# Nanobody mutations against the TOM1-like protein 2 GAT domain

The target was the GAT domain of human TOM1-like protein 2.

Target sequence: EQIARLRSELDVVRGNTKVMSEMLTEMVPGQEDSSDLELLQELNRTCRAMQQRIVELISRVSNEEVTEELLHVNDDLNNVFLRYERFER

Starting nanobody, numbered sequentially along the chain: EVQLVESGGGLVQPGGSLTLSCAASGSISGIISRAWYRQAPGKKRELVAEITVFGSTKYMDSVKGRFTISRDNAKNSVYLQMNSLRAEDTAVYYCAAHDVNSRSPEDYHWGQGTLVTVSS

Structure prediction before any mutation:
């Protein structure tokens, strides 16, 4: 029950991360429209907030399979954040 | 806030086809994907198909090759073409919009659902 709810929350994070990654792949700096840029900025803020919860959960969850899921999601988030920072420059 | 309305459900024989529609009204700002979920009696709601704002699609394994999600941006609408229907596809089908601020699926914007019954 708790694990099922956590996995459903991870699905939301995966969805946000997927779209953020797609935006970073498709958008050309300086050629994006303002609505796409605003959405990317909002995704960055939301995903960073989600990461804070994920990092907290990694230290508290004892289920090995769930811990691996959390670590994979966290790695994906770090990847998109690095790409975002390069895009923003 | 966005409102979603499904249509196109009904009774169909095995092997038949149906097209579901999901019209969005209100602001779609902040919506990163649109999806179809379904819930059969006594079962948990499950993701059937999803399309992102960039057109990427994802399908559950049991519907791949039979169902197609598509969108019409001019009408703010998303469709689910269902072919080769089977009895196990019987469910209430819900459309959902994933808002960038959602923390869990309960925070998505949900339609009221449309019933699909596959029966001989």
């Amino acid at each position: 029950e708790q694990i099922a709810r956590l996995r459903s929350e991870l699905d939301v994070v995966r969805g946000n991360t997927k779209v953020m990654s797609e935006m970073l792949t498709e958008m050309v700096p300086g050629q994006e429209d303002s609505s796409d840029l605003e959405l990317l900025q909002e995704l960055n803020r939301t995903c960073r907030a989600m990461q804070q919860r994920i990092v907290e959960l990694i230290s508290r969850v004892s289920n090995e399979e769930v811990t691996e899921e959390l670590l994979h999601v966290n790695d994906d988030l770090n990847n998109v954040f690095l790409r975002y920072e390069r895009f923003e420059r | 806030e966005v409102q979603l309305v499904e249509s196109g459900g009904g009774l169909v024989q095995p092997g038949g086809s149906l097209t579901l529609s999901c019209a969005a009204s209100g602001s779609i700002s902040g919506i990163i994907s649109r999806a179809w979920y379904r819930q059969a009696p006594g079962k948990k709601r499950e993701l059937v198909a999803e399309i992102t704002v960039f057109g990427s699609t994802k399908y559950m394994d049991s519907v791949k090759g039979r169902f197609t999600i598509s969108r019409d941006n001019a009408k703010n609408s998303v469709y689910l073409q269902m072919n080769s229907l089977r009895a196990e596809d019987t469910a209430v089908y819900y459309c959902a919009a994933h808002d960038v601020n959602s923390r869990s699926p309960e925070d998505y914007h949900w339609g009221q659902g449309t019933l699909v019954t596959v029966s001989s």

All structures and outcomes came from computational predictions of the complex, and none was measured.

## R103L and Y108F

With R103L and Y108F in CDR3, the variant ranked about the same as the starting design, which remained the running best. R103 had only grazed target E9, V12 and M50, whereas leucine packed against M50. F108 rested on target V12 as the tyrosine had, suggesting that this contact did not need the hydroxyl. Binder N101 lost its hydrogen bond to target E42.

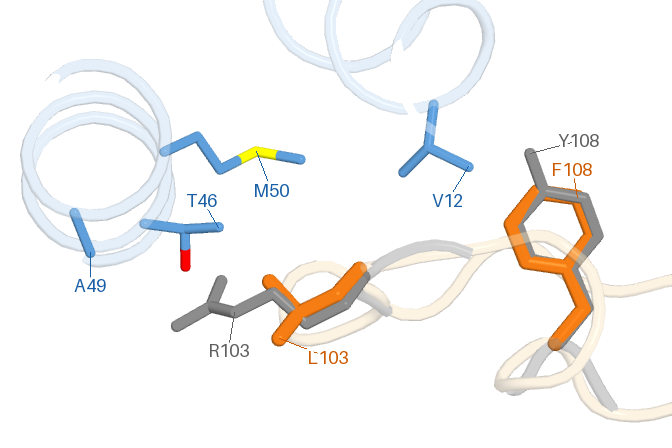
R103L and Y108F are shown with old side chains in gray, new ones in orange, and target V12, T46, A49 and M50 in blue. Each close-up shows one of several predicted models, with close polar atoms joined by dashes; the text counts only contacts that most of the models share.

## V100I and P105L

The CDR3 mutations V100I and P105L left the ranking essentially unchanged and were not kept. I100 retained valine's contacts with target E42 and L43 but lost L39. L105 stayed on target S8, exchanged V12 for D11 and added a backbone hydrogen bond to S8. Among other shifts, binder I32 lost its packing against target L39 and L43, so gains and losses may have cancelled.

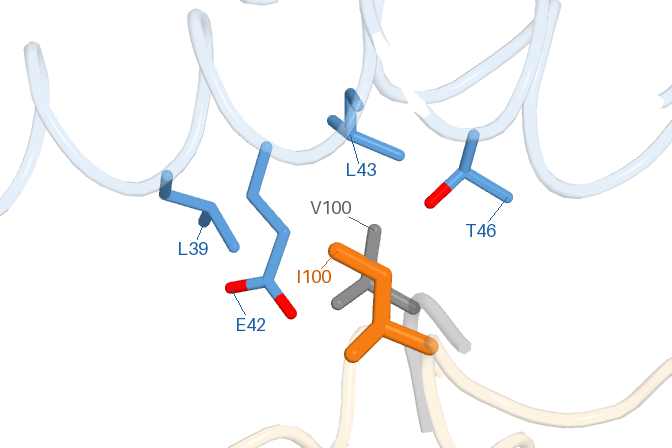
V100I is shown beside target L39, E42, L43 and T46.

## R103Y and P105I

Combining R103Y and P105I gave a variant that ranked better and became the running best. Tyrosine lay against target A49 and M50, a nonpolar patch that arginine had hardly engaged. I105 packed against target S8 and D11 instead of S8 and V12, and formed a backbone hydrogen bond to S8, plausibly because replacing proline frees a backbone NH. Binder E106 also bonded to target S8 and binder F54 met target E22, while binder N101 lost its bond to target E42. Neither mutation could be credited alone.

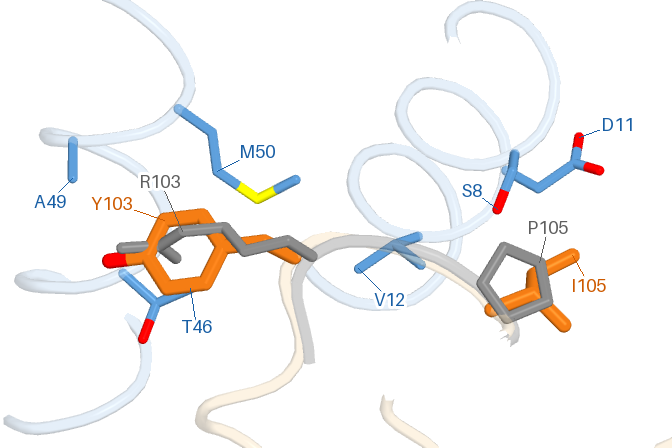
R103Y and P105I appear with target S8, D11, V12, T46, A49 and M50.

## T57W

T57W, in CDR2, made no real difference to the ranking and was dropped. Like threonine, the much larger tryptophan only brushed target K18, suggesting a position too peripheral to use the bulk. Contacts shifted elsewhere, including a new hydrogen bond from binder S104 to target R5, without a net benefit.

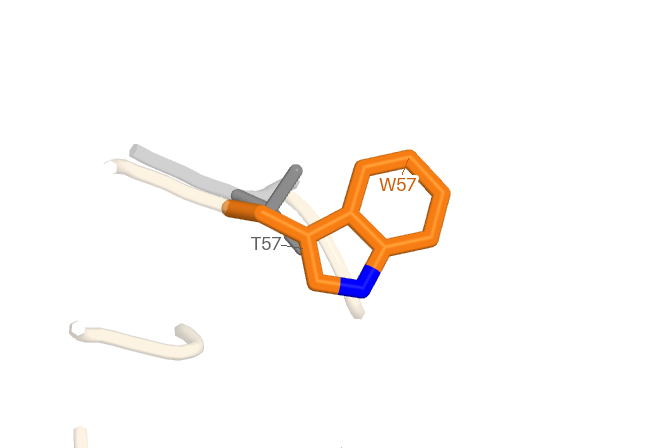
T57W is shown with no target residue close enough to be drawn.

## K58Q

The CDR2 variant K58Q ranked level with the running best, so lysine stayed. Both side chains made only glancing contact with target K18. Removing a positive charge near another can relieve repulsion, but these lysines were probably too loosely associated for that to matter.

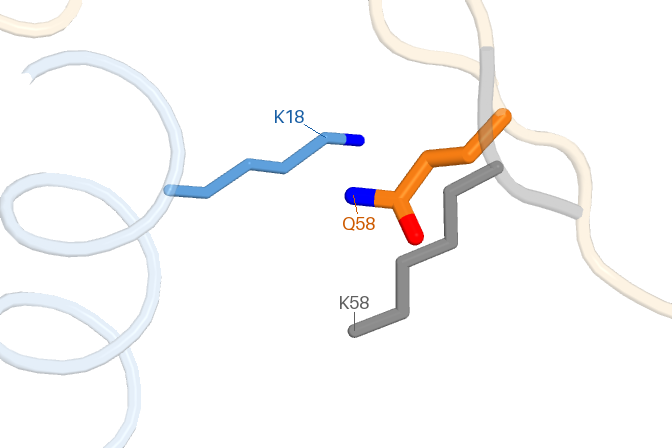
K58Q is shown near target K18.

## V53I and I105P

Pairing V53I in CDR2 with the reversion I105P produced a similar ranking, and neither was retained. I53 packed against target V19, which valine had scarcely reached. P105 returned to target S8 and V12, and the hydrogen bonds from binder positions 105 and 106 to S8 disappeared. Either the added packing compensated, or those bonds contributed little.

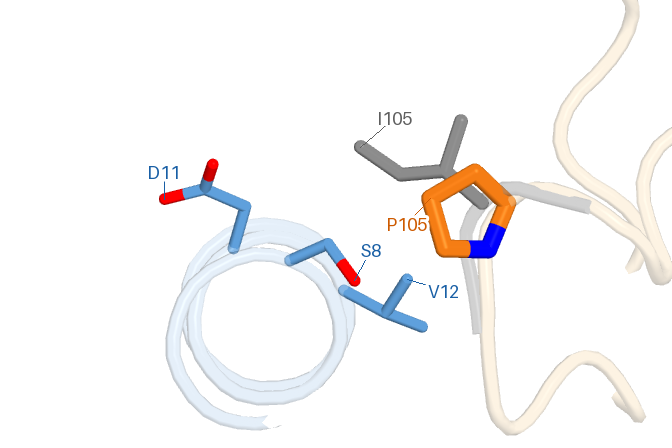
I105P is shown with target S8, D11 and V12.

## S104T

S104T, in CDR3, ranked slightly better and was carried forward. Serine had lightly touched target S8, E9 and V12, and threonine did the same while also grazing R5. These contacts did not explain the small gain, although a beta-branched residue might have steadied the loop.

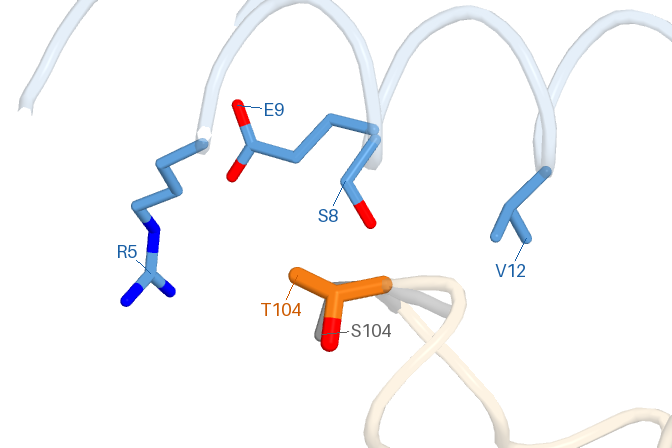
S104T appears alongside target R5, S8, E9 and V12.

## F54A and I105V

The variant carrying F54A in CDR2 and I105V in CDR3 ranked better and took over as the running best. F54 had covered target E22, M23 and E26, whereas alanine touched only E22. V105 kept the packing and backbone hydrogen bond at target S8 but gave up D11 and V12.

Both positions thus made less contact in a better-ranked design. An aromatic ring may have fitted poorly between two target glutamates, but this variant did not separate the two mutations.

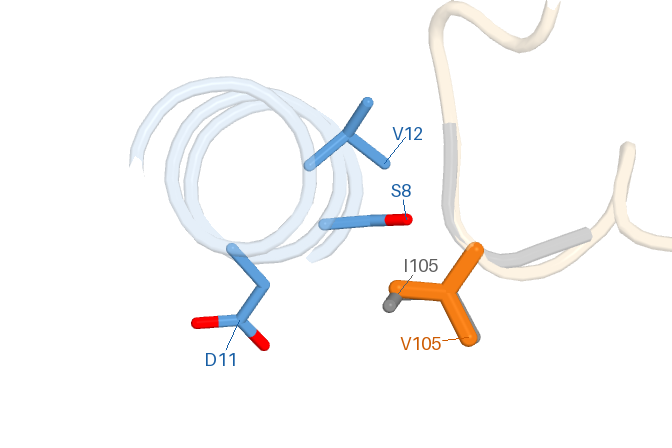
I105V is shown next to target S8, D11 and V12.

## V100A and Y103M

After V100A and Y103M, the ranking held steady, and the pair was set aside. A100 lost target L39 but preserved the packing against E42 and L43 and the backbone hydrogen bond to T46. M103 kept tyrosine's contact with target M50 and added T46. Target E42 gained packing and a hydrogen bond from binder N101, but also came close to the like charge of binder D99, possibly offsetting that gain.

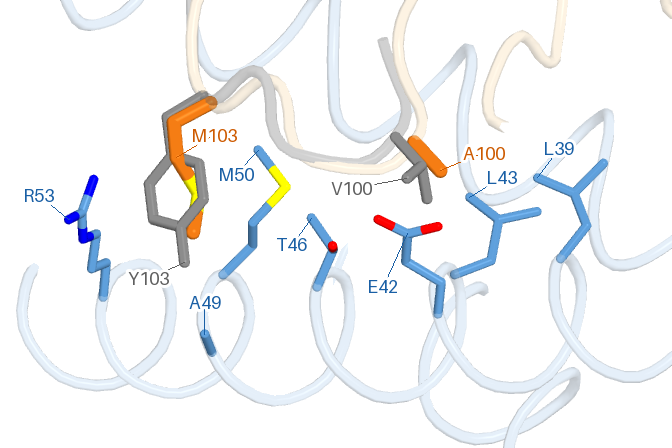
V100A and Y103M are shown among target L39, E42, L43, T46, A49, M50 and R53.

## Y103R

On its own, the reversion Y103R ranked about the same, and the running best kept its tyrosine. Arginine traded the packing against target M50 for faint contacts with S8, E9, V12 and M50. Binder V100 lost target L39 and its bond to T46. In possible compensation, binder E50 formed a salt bridge with target K18, and binder N101 bonded to target E42. Tyrosine therefore appeared dispensable in this background.

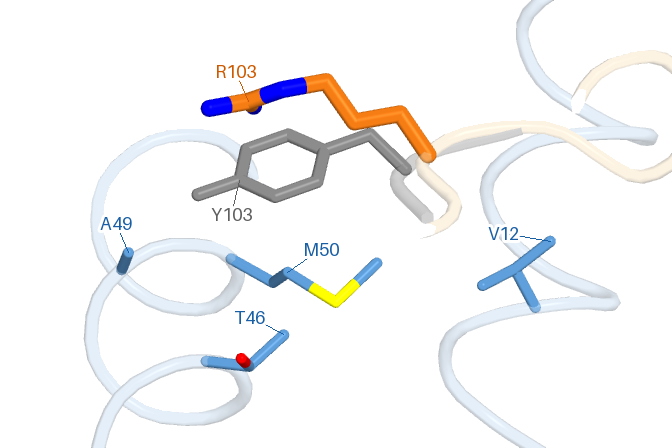
Y103R is shown with target V12, T46, A49 and M50.

## G30Y and T104M

G30Y in CDR1 and T104M in CDR3 together ranked neither better nor worse and were not adopted. Both replaced residues that had only skimmed the target. Y30 hydrogen-bonded to target E38, and M104 packed against target R5 and S8. Binder V100, however, came away from target L39 and L43, so new contacts at the rim may have cost hydrophobic packing further in.

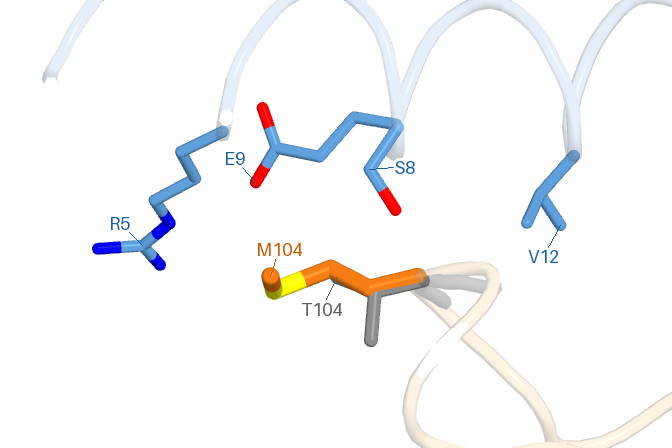
T104M appears beside target R5, S8, E9 and V12.

## H98R and Y103R

With H98R and Y103R in CDR3, the variant ranked far worse and was discarded. H98 had nestled against target V12 and G15 and hydrogen-bonded to N16, while Y103 had rested on target M50. The mutant could not be placed reliably on the target, so its contacts were not interpretable.

Because Y103R alone had been tolerated, H98R was the likely cause. Glycine leaves a shallow hollow on a helix, which may have suited the compact histidine ring much better than a long, charged arginine.

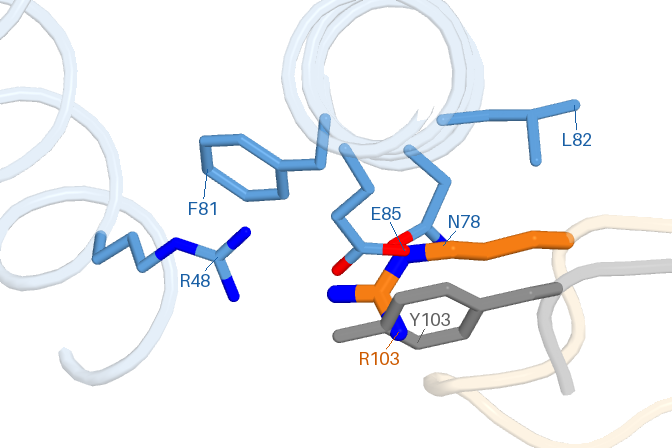
Y103R is shown with the old binder laid onto the new pose, near target R48, N78, F81, L82 and E85.

## A54F and Y103R

The double reversion A54F and Y103R ranked worse, leaving the running best in place. F54 added target M23 to alanine's contact with E22. R103 left target M50 and lay against target R53, bringing two positive charges together, and binder V100 lost its backbone bond to target T46.

Only A54F distinguished this variant from the neutral Y103R variant. That pointed to phenylalanine as a liability, at least alongside R103, although the charge repulsion in this pose may have contributed.

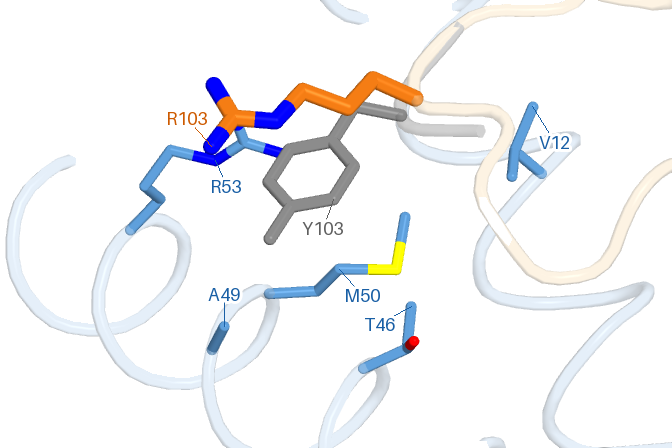
Y103R appears with target V12, T46, A49, M50 and R53.

## R34M and A54M

R34M in CDR1 and A54M in CDR2 ranked on a par with the running best and were not carried forward. Neither residue at binder position 34 contacted the target consistently. M54 extended beyond target E22 to M23 and E26, the surface phenylalanine had once covered. Filling that space brought no evident reward, but size alone did not seem harmful, perhaps because methionine can flex where a ring cannot.

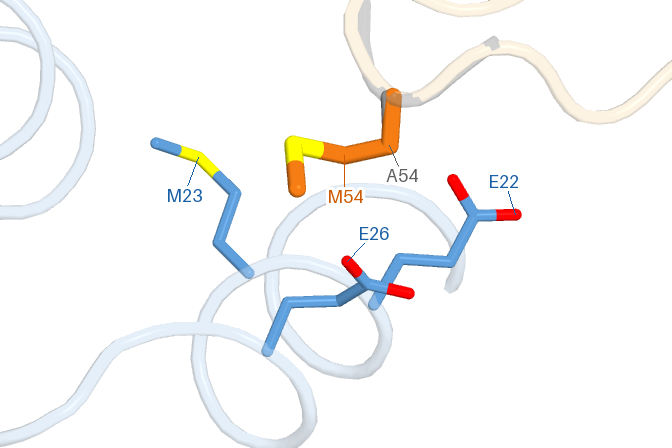
A54M is shown against target E22, M23 and E26.

## The final design

The overall best design carried F54A, R103Y, S104T and P105V relative to the start. It ranked far better than the starting nanobody, and its interface was predicted with confidence.

Final sequence: EVQLVESGGGLVQPGGSLTLSCAASGSISGIISRAWYRQAPGKKRELVAEITVAGSTKYMDSVKGRFTISRDNAKNSVYLQMNSLRAEDTAVYYCAAHDVNSYTVEDYHWGQGTLVTVSS

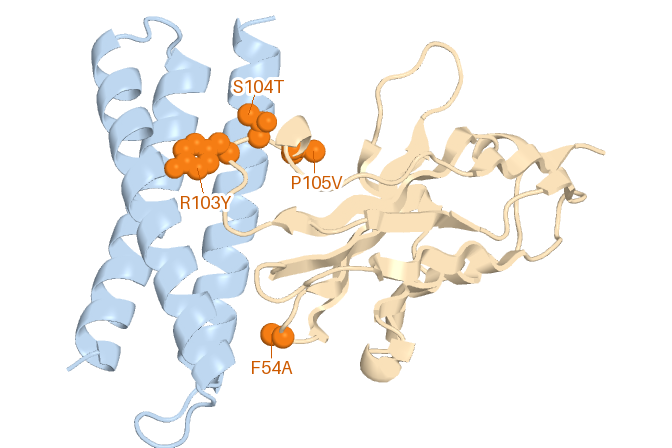
The whole final complex is shown with the target in pale blue, the binder in pale orange and the side chains that differ from the start as orange spheres.

## What this target wanted from a binder

The predictions favored preserving a compact core against the target's helices. Binder H98 sat on target V12 and G15 and bonded to N16, with the ring of binder Y108 also on V12. The aliphatic binder residues I32 and V100 covered target L39 and L43, and I32 also reached N16 and V19. The hydroxyls of binder T52 and S56 bonded to target E22. Binder positions 32, 52 and 56 were never mutated, so their roles were inferred from contacts alone.

Around this core, the favored binder had alanine at 54, threonine at 104 by a slight margin, and valine at 105, which joined E106 in hydrogen-bonding to target S8. Its Y103 lay on target M50, although that position accepted varied side chains. The gains involving 103 and 105 came only in paired mutations.

The predictions argued most strongly against arginine at binder position 98 and more tentatively against phenylalanine at 54. Larger side chains at binder positions 30, 57 and 104 brought no advantage in the variants tried, and extra contact alone was a poor guide to a better-ranked design.